Side-chain replacements in a minibinder against a Quinella YlxR family protein

The starting design was a helical minibinder of 94 residues, modelled against an arginine-rich face of a YlxR family protein from unclassified Quinella.

Target sequence: MSKPINMRRCIVCRQVKHKSELLRVVKTADNFSLDLTGKQDGRGAYVCKSQDCVASLMKRRNLDKVFKTKLPDKLYDMIKEQVHM

Starting design: HFYESLSSEDKSLVDDLLNAVKNKGLSLEEAIDKLMDEYVNKLGDEDKAFDFFQYFFDSKKAVEFVSKKIGVSEDEFMKTLQKVYAKFLKKLNQ

Predicted starting complex, target first:
């Protein structure tokens, strides 16, 4: 099975999955970005690469709660594009 | 100067962990285990405590800073952290 160090919990469905099944949103200093390479250093939140989790994320804005600030709508649009919604 | 850039909540986590290991003599595993339980009360529930730890320590700079201060390798720190996470989530999901 996969090493635990590569497992993260999705903030939407609360399921633990391998990082390759998840989208990473990272906070670096004062910026938020969709980290497609996994190489950006910062605090990361993870969401399943699935239409169901991303649709729920769009409605509930879970990332805003996790990072305790309103994230840009453009960032949410970029996440939506990753799952072809 | 990593520490000085942290929010007060993030500084408190670092301070609490360093104190538990260095001043109270807990093993790293014991320290993380104890702090996650304490942070359930601080943050209101188990999911909030887990989320706080997971995204703080998803930072390589955070892991590097804390492991250096404690005197363990980054690999040992991450292995221990993941072990405690698995234990914590098992309790939460029972």
């Amino acid at each position: 099975m996969s090493k635990p160090i590569n497992m993260r919990r999705c903030i939407v469905c609360r399921q633990v999955k391998h990082k390759s099944e998840l989208l990473r949103v990272v906070k670096t200093a004062d910026n938020f970005s969709l980290d497609l390479t996994g190489k950006q250093d910062g605090r990361g939140a993870y969401v399943c690469k699935s239409q169901d989790c991303v649709a729920s994320l769009m409605k509930r804005r879970n990332l805003d709660k996790v990072f305790k600030t309103k994230l840009p709508d453009k960032l949410y649009d970029m996440i939506k594009e990753q799952v072809h919604m | 100067h990593f520490y000085e850039s942290l929010s007060s909540e993030d500084k408190s986590l670092v301070d609490d962990l360093l104190n538990a290991v260095k001043n109270k003599g807990l093993s790293l595993e014991e320290a993380i285990d104890k702090l996650m339980d304490e942070y359930v009360n601080k943050l209101g529930d188990e999911d909030k405590a887990f989320d706080f730890f997971q995204y703080f320590f998803d930072s390589k700079k955070a892991v590097e800073f804390v492991s250096k201060k404690i005197g363990v390798s980054e690999d040992e720190f991450m292995k221990t952290l993941q072990k405690v996470y698995a234990k914590f989530l098992k309790k939460l999901n029972q």

Binder helix 3 supplied most of the interface: D47, D51 and D58 formed salt bridges with target arginines, while F50, Y55 and F56 lay against target R9 or R43. Binder D10 reached target R43 from helix 1, the start of helix 4 met target D41, and helix 5 covered target P4 and I5. All structures were computed, and binding changes reflect predicted interface quality rather than measurement.

The first candidate, D47Q with K61E, was predicted to be highly detrimental to binding. Binder D47 had paired with target R9, and K61 had rested against target D41. No reliable complex emerged, but neutralizing D47 and placing an acid near target D41 could each have been unfavorable.

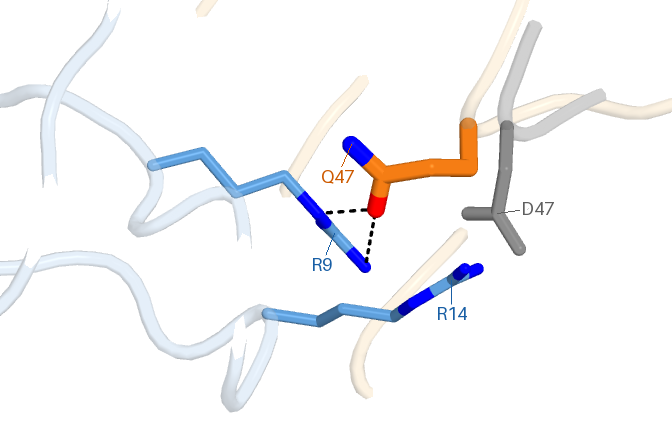
D47Q near target R9 and R14, with the old side chain gray, the new one orange and target residues blue. Here and below, any dashes link polar atoms that lie close in one sampled model; the text counts only contacts that most of the models share.

With F56H and L92Q in place, the binder was expected to bind far worse. Binder F56 had lain against target R43, whereas L92 in helix 5 only grazed target R9. Both replacements sacrificed nonpolar surface, although the candidate's placement was too uncertain to reveal a cause.

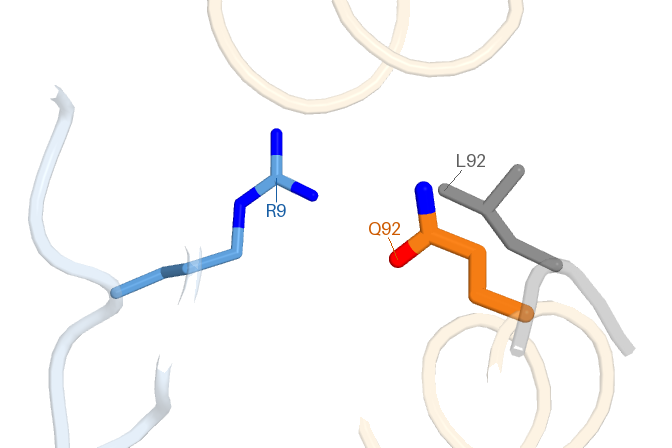
L92Q overlaid on the parent pose, beside target R9.

Carrying K61H and L89Q, the binder was predicted to track the parent sequence closely. H61 hydrogen-bonded to target D41. In helix 5, Q89 exchanged leucine's contact with target R9 for hydrogen bonds to R9 and the R14 backbone, and touched target V16. Contacts lost at binder D58, S59 and K60 may have offset these additions, and the pair was not retained.

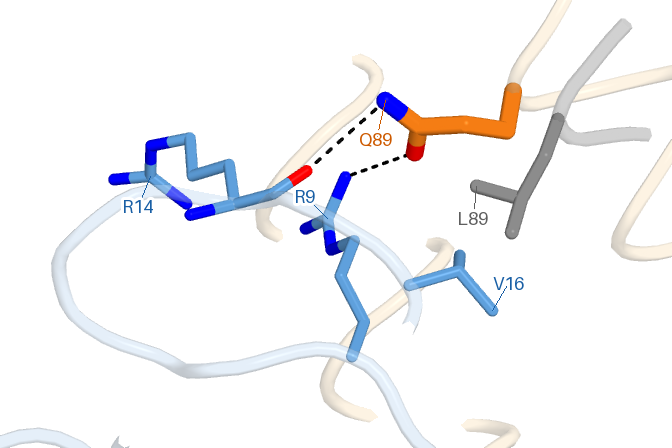
L89Q with target R9, R14 and V16.

In the presence of D47E and K60R, modelled binding appeared greatly diminished. Both replacements preserved charge, and binder K60 had bonded to target D41 through its backbone. The longer glutamate may have fitted target R9 poorly, but there was no dependable structure to confirm this.

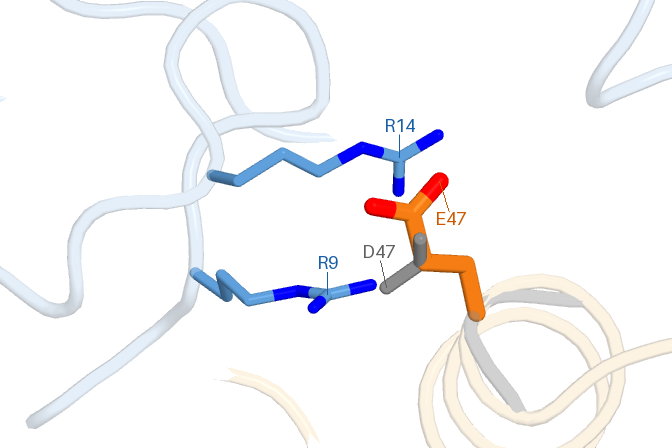
D47E overlaid on the parent pose, beside target R9 and R14.

Judged against the parent sequence, Q54H with L92I conferred much weaker predicted binding. Binder Q54, in helix 3, had touched target R8 and hydrogen-bonded to the R9 backbone. A rigid histidine ring might not reproduce that bond, though the candidate could not be placed with confidence.

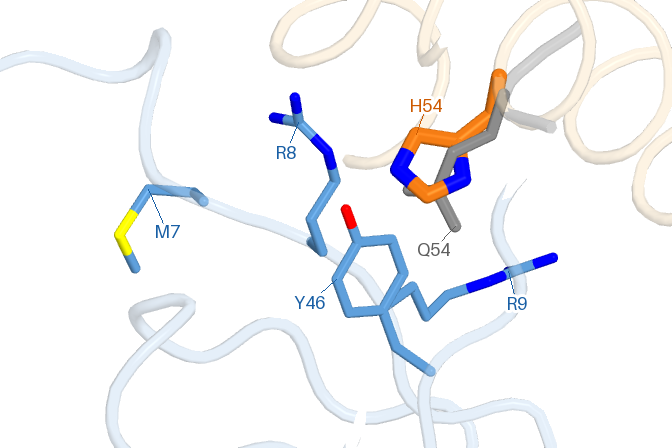
Q54H with target M7, R8, R9 and Y46.

For D10Q with F56Y, the computed consequence for complex formation was a large loss. Both original residues had engaged target R43, and glutamine lacked the charge for the D10 salt bridge. The binding arrangement remained unresolved.

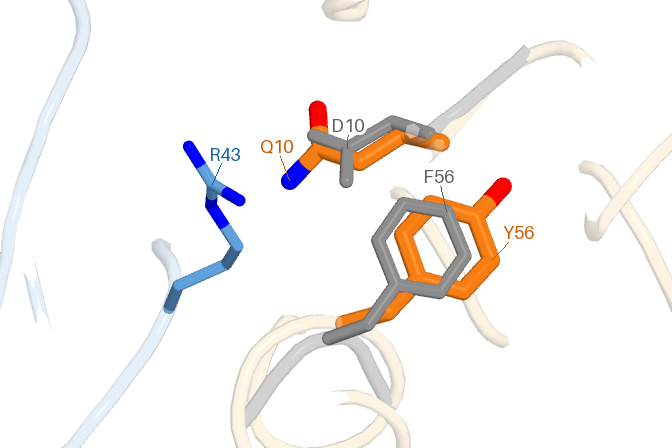
D10Q and F56Y overlaid on the parent pose, around target R43.

Applied together, D10W and F56Y were predicted to be strongly detrimental, again without a credible complex. Tryptophan likewise removed the charge facing target R43, but because both candidates included F56Y, position 10 could not be blamed alone.

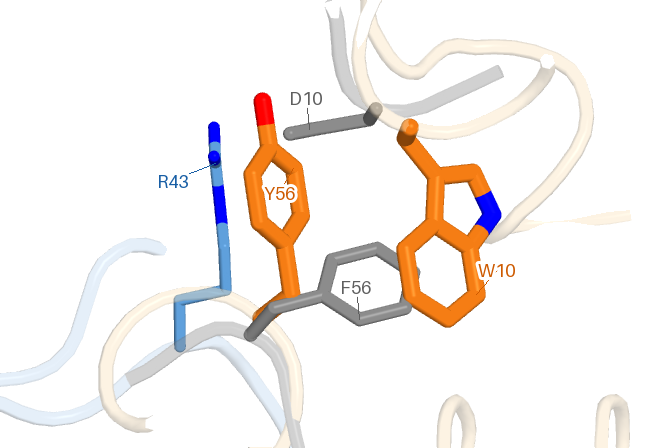
D10W and F56Y overlaid on the parent pose, around target R43.

With Q54D and Q82L in place, the binder was expected to bind far better. D54 gave up glutamine's bond to the target R9 backbone and only skimmed target R8, G44 and Y46, while L82 in helix 5 kept contact with target I5 but left P4. The binder shifted: its E46 took over salt bridges to target R9 and R14 from D51, and its E9 reached target K68. Added negative charge plausibly suited this basic surface, although neither replacement was tested alone. This candidate became the parent sequence.

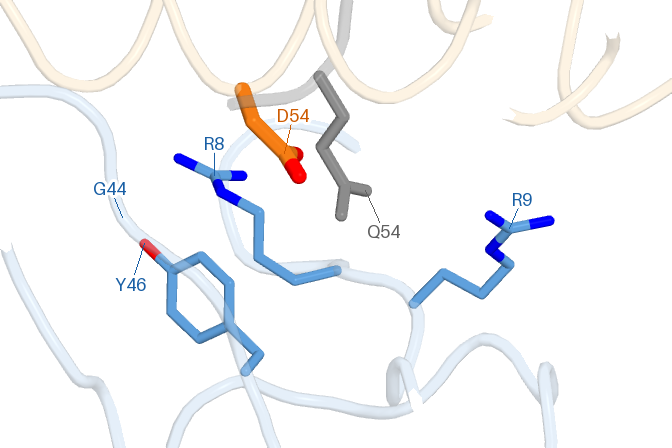
Q54D with target R8, R9, G44 and Y46.

Carrying D58T and A86L, the binder was predicted to fall far short of the new parent. Binder D58 had bridged target R8 and R24 and hydrogen-bonded to Y46 and the G42 backbone. Threonine made hydrogen bonds to R24 and G42 but could form no salt bridges, a loss that probably outweighed the closer fit of L86 against target P4.

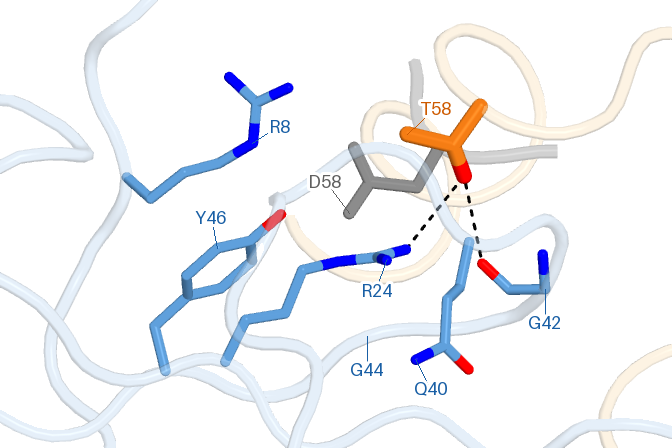
D58T with target R8, R24, Q40, G42, G44 and Y46.

In the presence of E46Y and L82I, computed binding appeared sharply reduced. Tyrosine removed the helix 3 charge that had paired with target R9 and R14, and isoleucine changed the branching beside target I5. Either could have mattered, since no trustworthy placement was found.

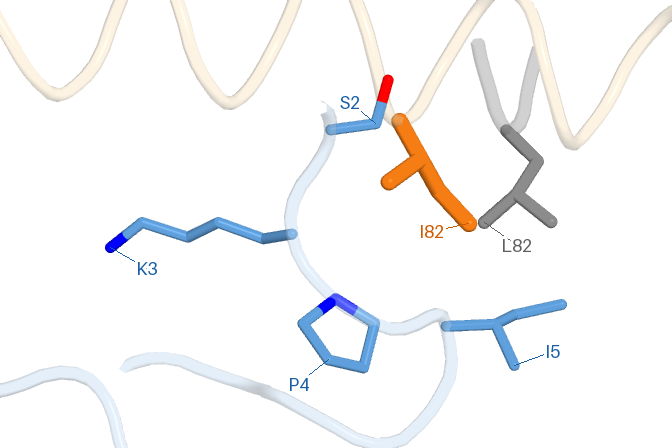
L82I with target S2, K3, P4 and I5.

Relative to the parent sequence, F50Y with D58Q conferred much poorer predicted binding. Binder F50 had covered target R9 and V16, where an added hydroxyl might fit badly, and glutamine could not supply the charge of D58 to target R8 and R24. The modelled complex was too uncertain to separate these explanations.

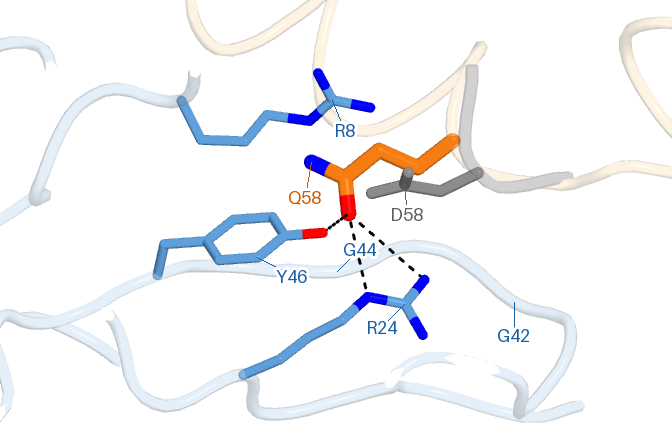
D58Q with target R8, R24, G42, G44 and Y46.

For E9Y with L82Q, the predicted consequence was a large gain in binding. In helix 1, binder E9 had touched only target K68, whereas Y9 lay against both R43 and K68, as suits an aromatic ring among long cationic side chains. The restored Q82 still met target I5. Binder K61 regained its hold on target D41, although E46 lost its bridge to target R14. The tyrosine was a plausible contributor, but its effect was not isolated. Both replacements were carried forward.

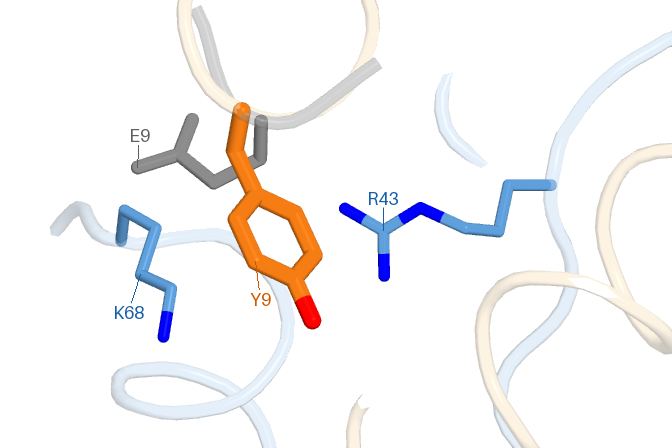
E9Y with target R43 and K68.

Applied to this parent, Q82H and A86Y were predicted to be roughly neutral. H82 preserved the contact with target I5, and Y86 extended alanine's contact with target P4 to M1. The added contact at the target's terminus brought no evident benefit, and the parent sequence was kept.

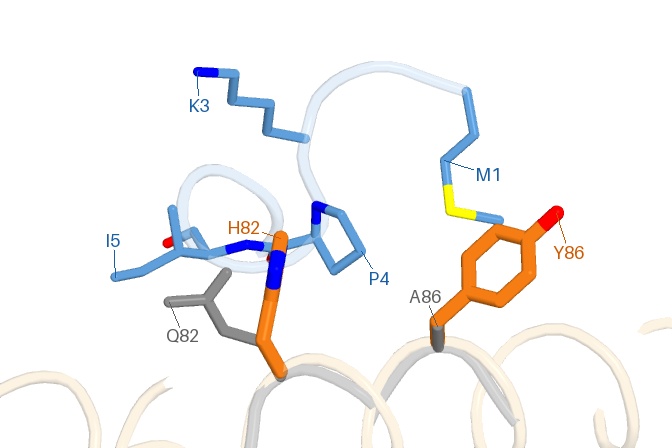
Q82H and A86Y with target M1, K3, P4 and I5.

With Y85A and A86G in place, expected binding was far worse. Both original residues had rested on target P4, and Y85 had hydrogen-bonded to the target M7 backbone. No convincing complex was obtained; truncation presumably removed these interactions, and glycine may also have loosened helix 5.

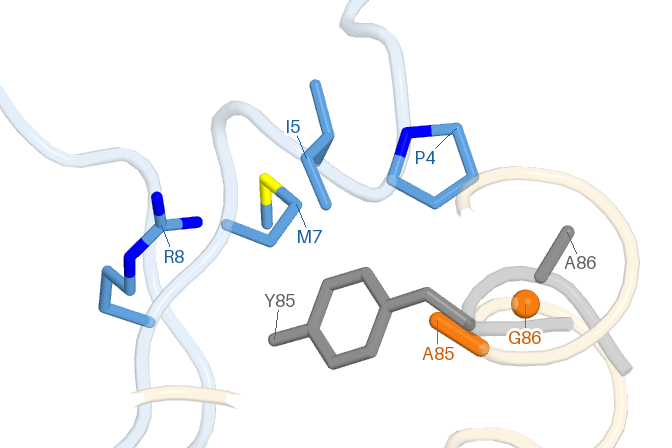
Y85A and A86G with target P4, I5, M7 and R8.

Carrying D10N and E46D, the binder was predicted to underperform the parent sequence by a wide margin. N10 lost the salt bridge to target R43, and neighboring Y9 also disengaged from that arginine. Binder S59 lost contact with target D41 and G42. Since D46 bridged target R14 as well as R9, disruption around R43 seemed the likelier cause.

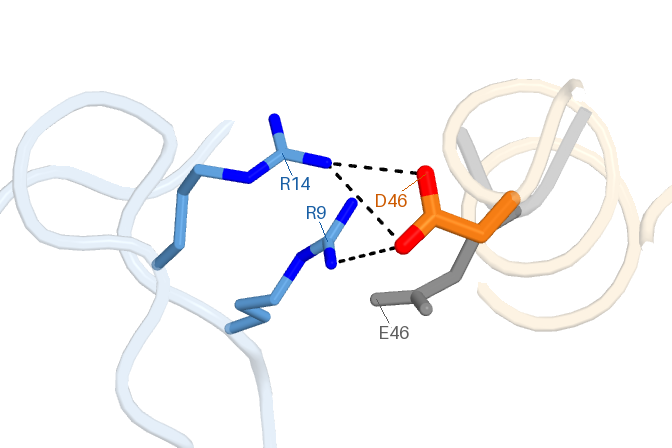
E46D with target R9 and R14.

In the presence of Y9T and D58E, modelled binding appeared much weaker, and the binder's position was poorly defined. Threonine removed the ring facing target R43 and K68, while glutamate kept the charge of D58 but may have been too long for the site at target R8, R24 and Y46.

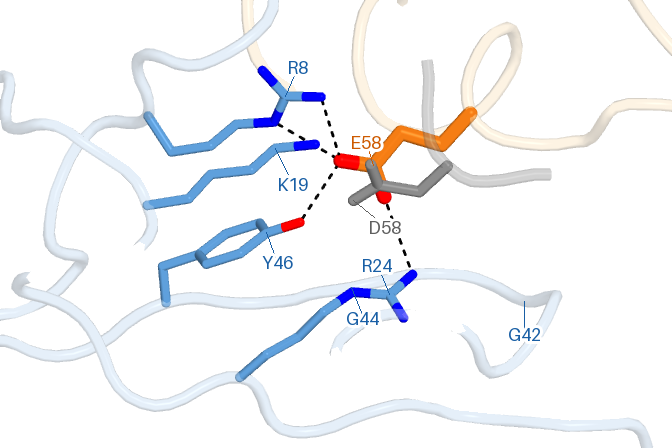
D58E with target R8, K19, R24, G42, G44 and Y46.

Judged against the parent sequence, Y9N with D58L conferred greatly diminished predicted binding. N9 only brushed target R43 and K68, and nonpolar L58 made glancing contacts in place of aspartate's salt bridges and hydrogen bonds. A new bridge from binder D54 to target R24 apparently did not compensate.

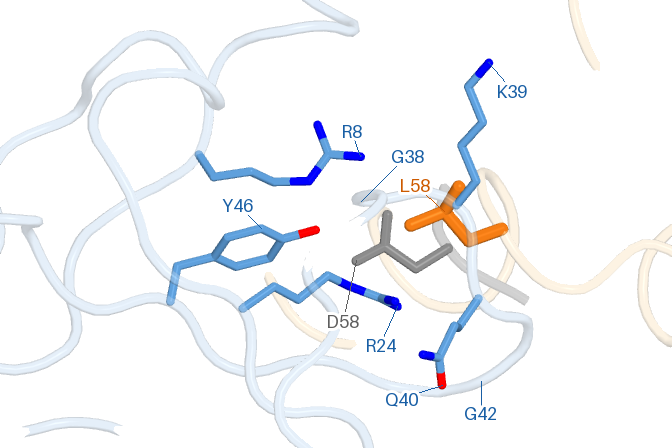
D58L with target R8, R24, G38, K39, Q40, G42 and Y46.

For S59Q with K61D, the computed consequence was a large loss of binding. In the loop before helix 4, Q59 still touched target G42 but lost serine's hydrogen bond to target D41, and D61 brought a like charge close to that aspartate. Repulsion may have unsettled the region, as binder D10 and Y55 also let go of target R43.

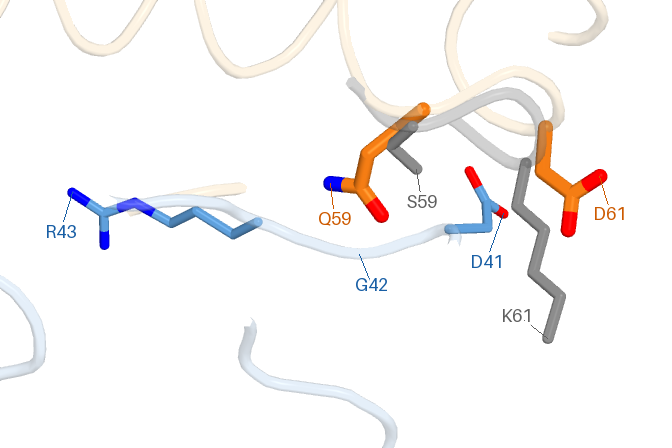
S59Q and K61D with target D41, G42 and R43.

The best design was the candidate produced by E9Y and L82Q. It differed from the start only by E9Y and Q54D, and was predicted to bind far better, with a confidently modelled interface.

Final design: HFYESLSSYDKSLVDDLLNAVKNKGLSLEEAIDKLMDEYVNKLGDEDKAFDFFDYFFDSKKAVEFVSKKIGVSEDEFMKTLQKVYAKFLKKLNQ

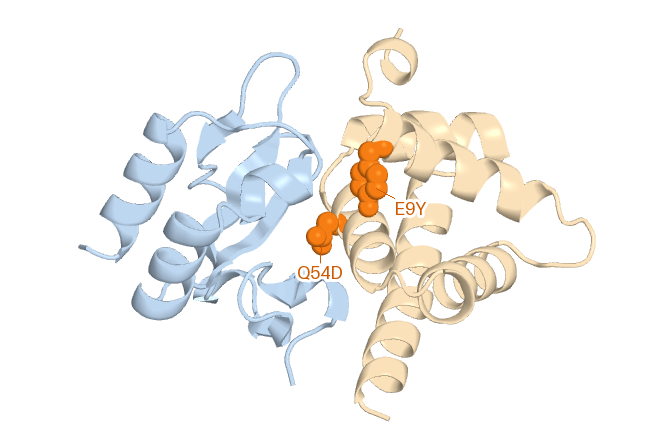
The final complex, with the target pale blue, the binder pale orange and the E9Y and Q54D side chains as orange spheres.

Overall, the predictions favored acids facing the target's arginines, with aromatic rings alongside. In the final design, binder D10 and D51 paired with target R43, E46 with R9, D47 with R9 and R14, D54 with R8, and D58 with R8 and R24. Among the rings, binder Y9 covered target R43 and K68, F50 met R9 and V16, Y55 met R43, F57 met I5 and R8, and Y85 met P4. A small hydrogen-bonding residue at binder position 59 and a nonacidic one at 61 suited target D41, while positions 82, 86 and 89 tolerated some variation.

Because replacements came in pairs, individual preferences remained inferences. The predictions nevertheless disfavored every candidate that replaced binder D10, D47 or D58, even conservatively, that removed the ring of Y9 or Y85, or that put an acid at position 61 beside target D41.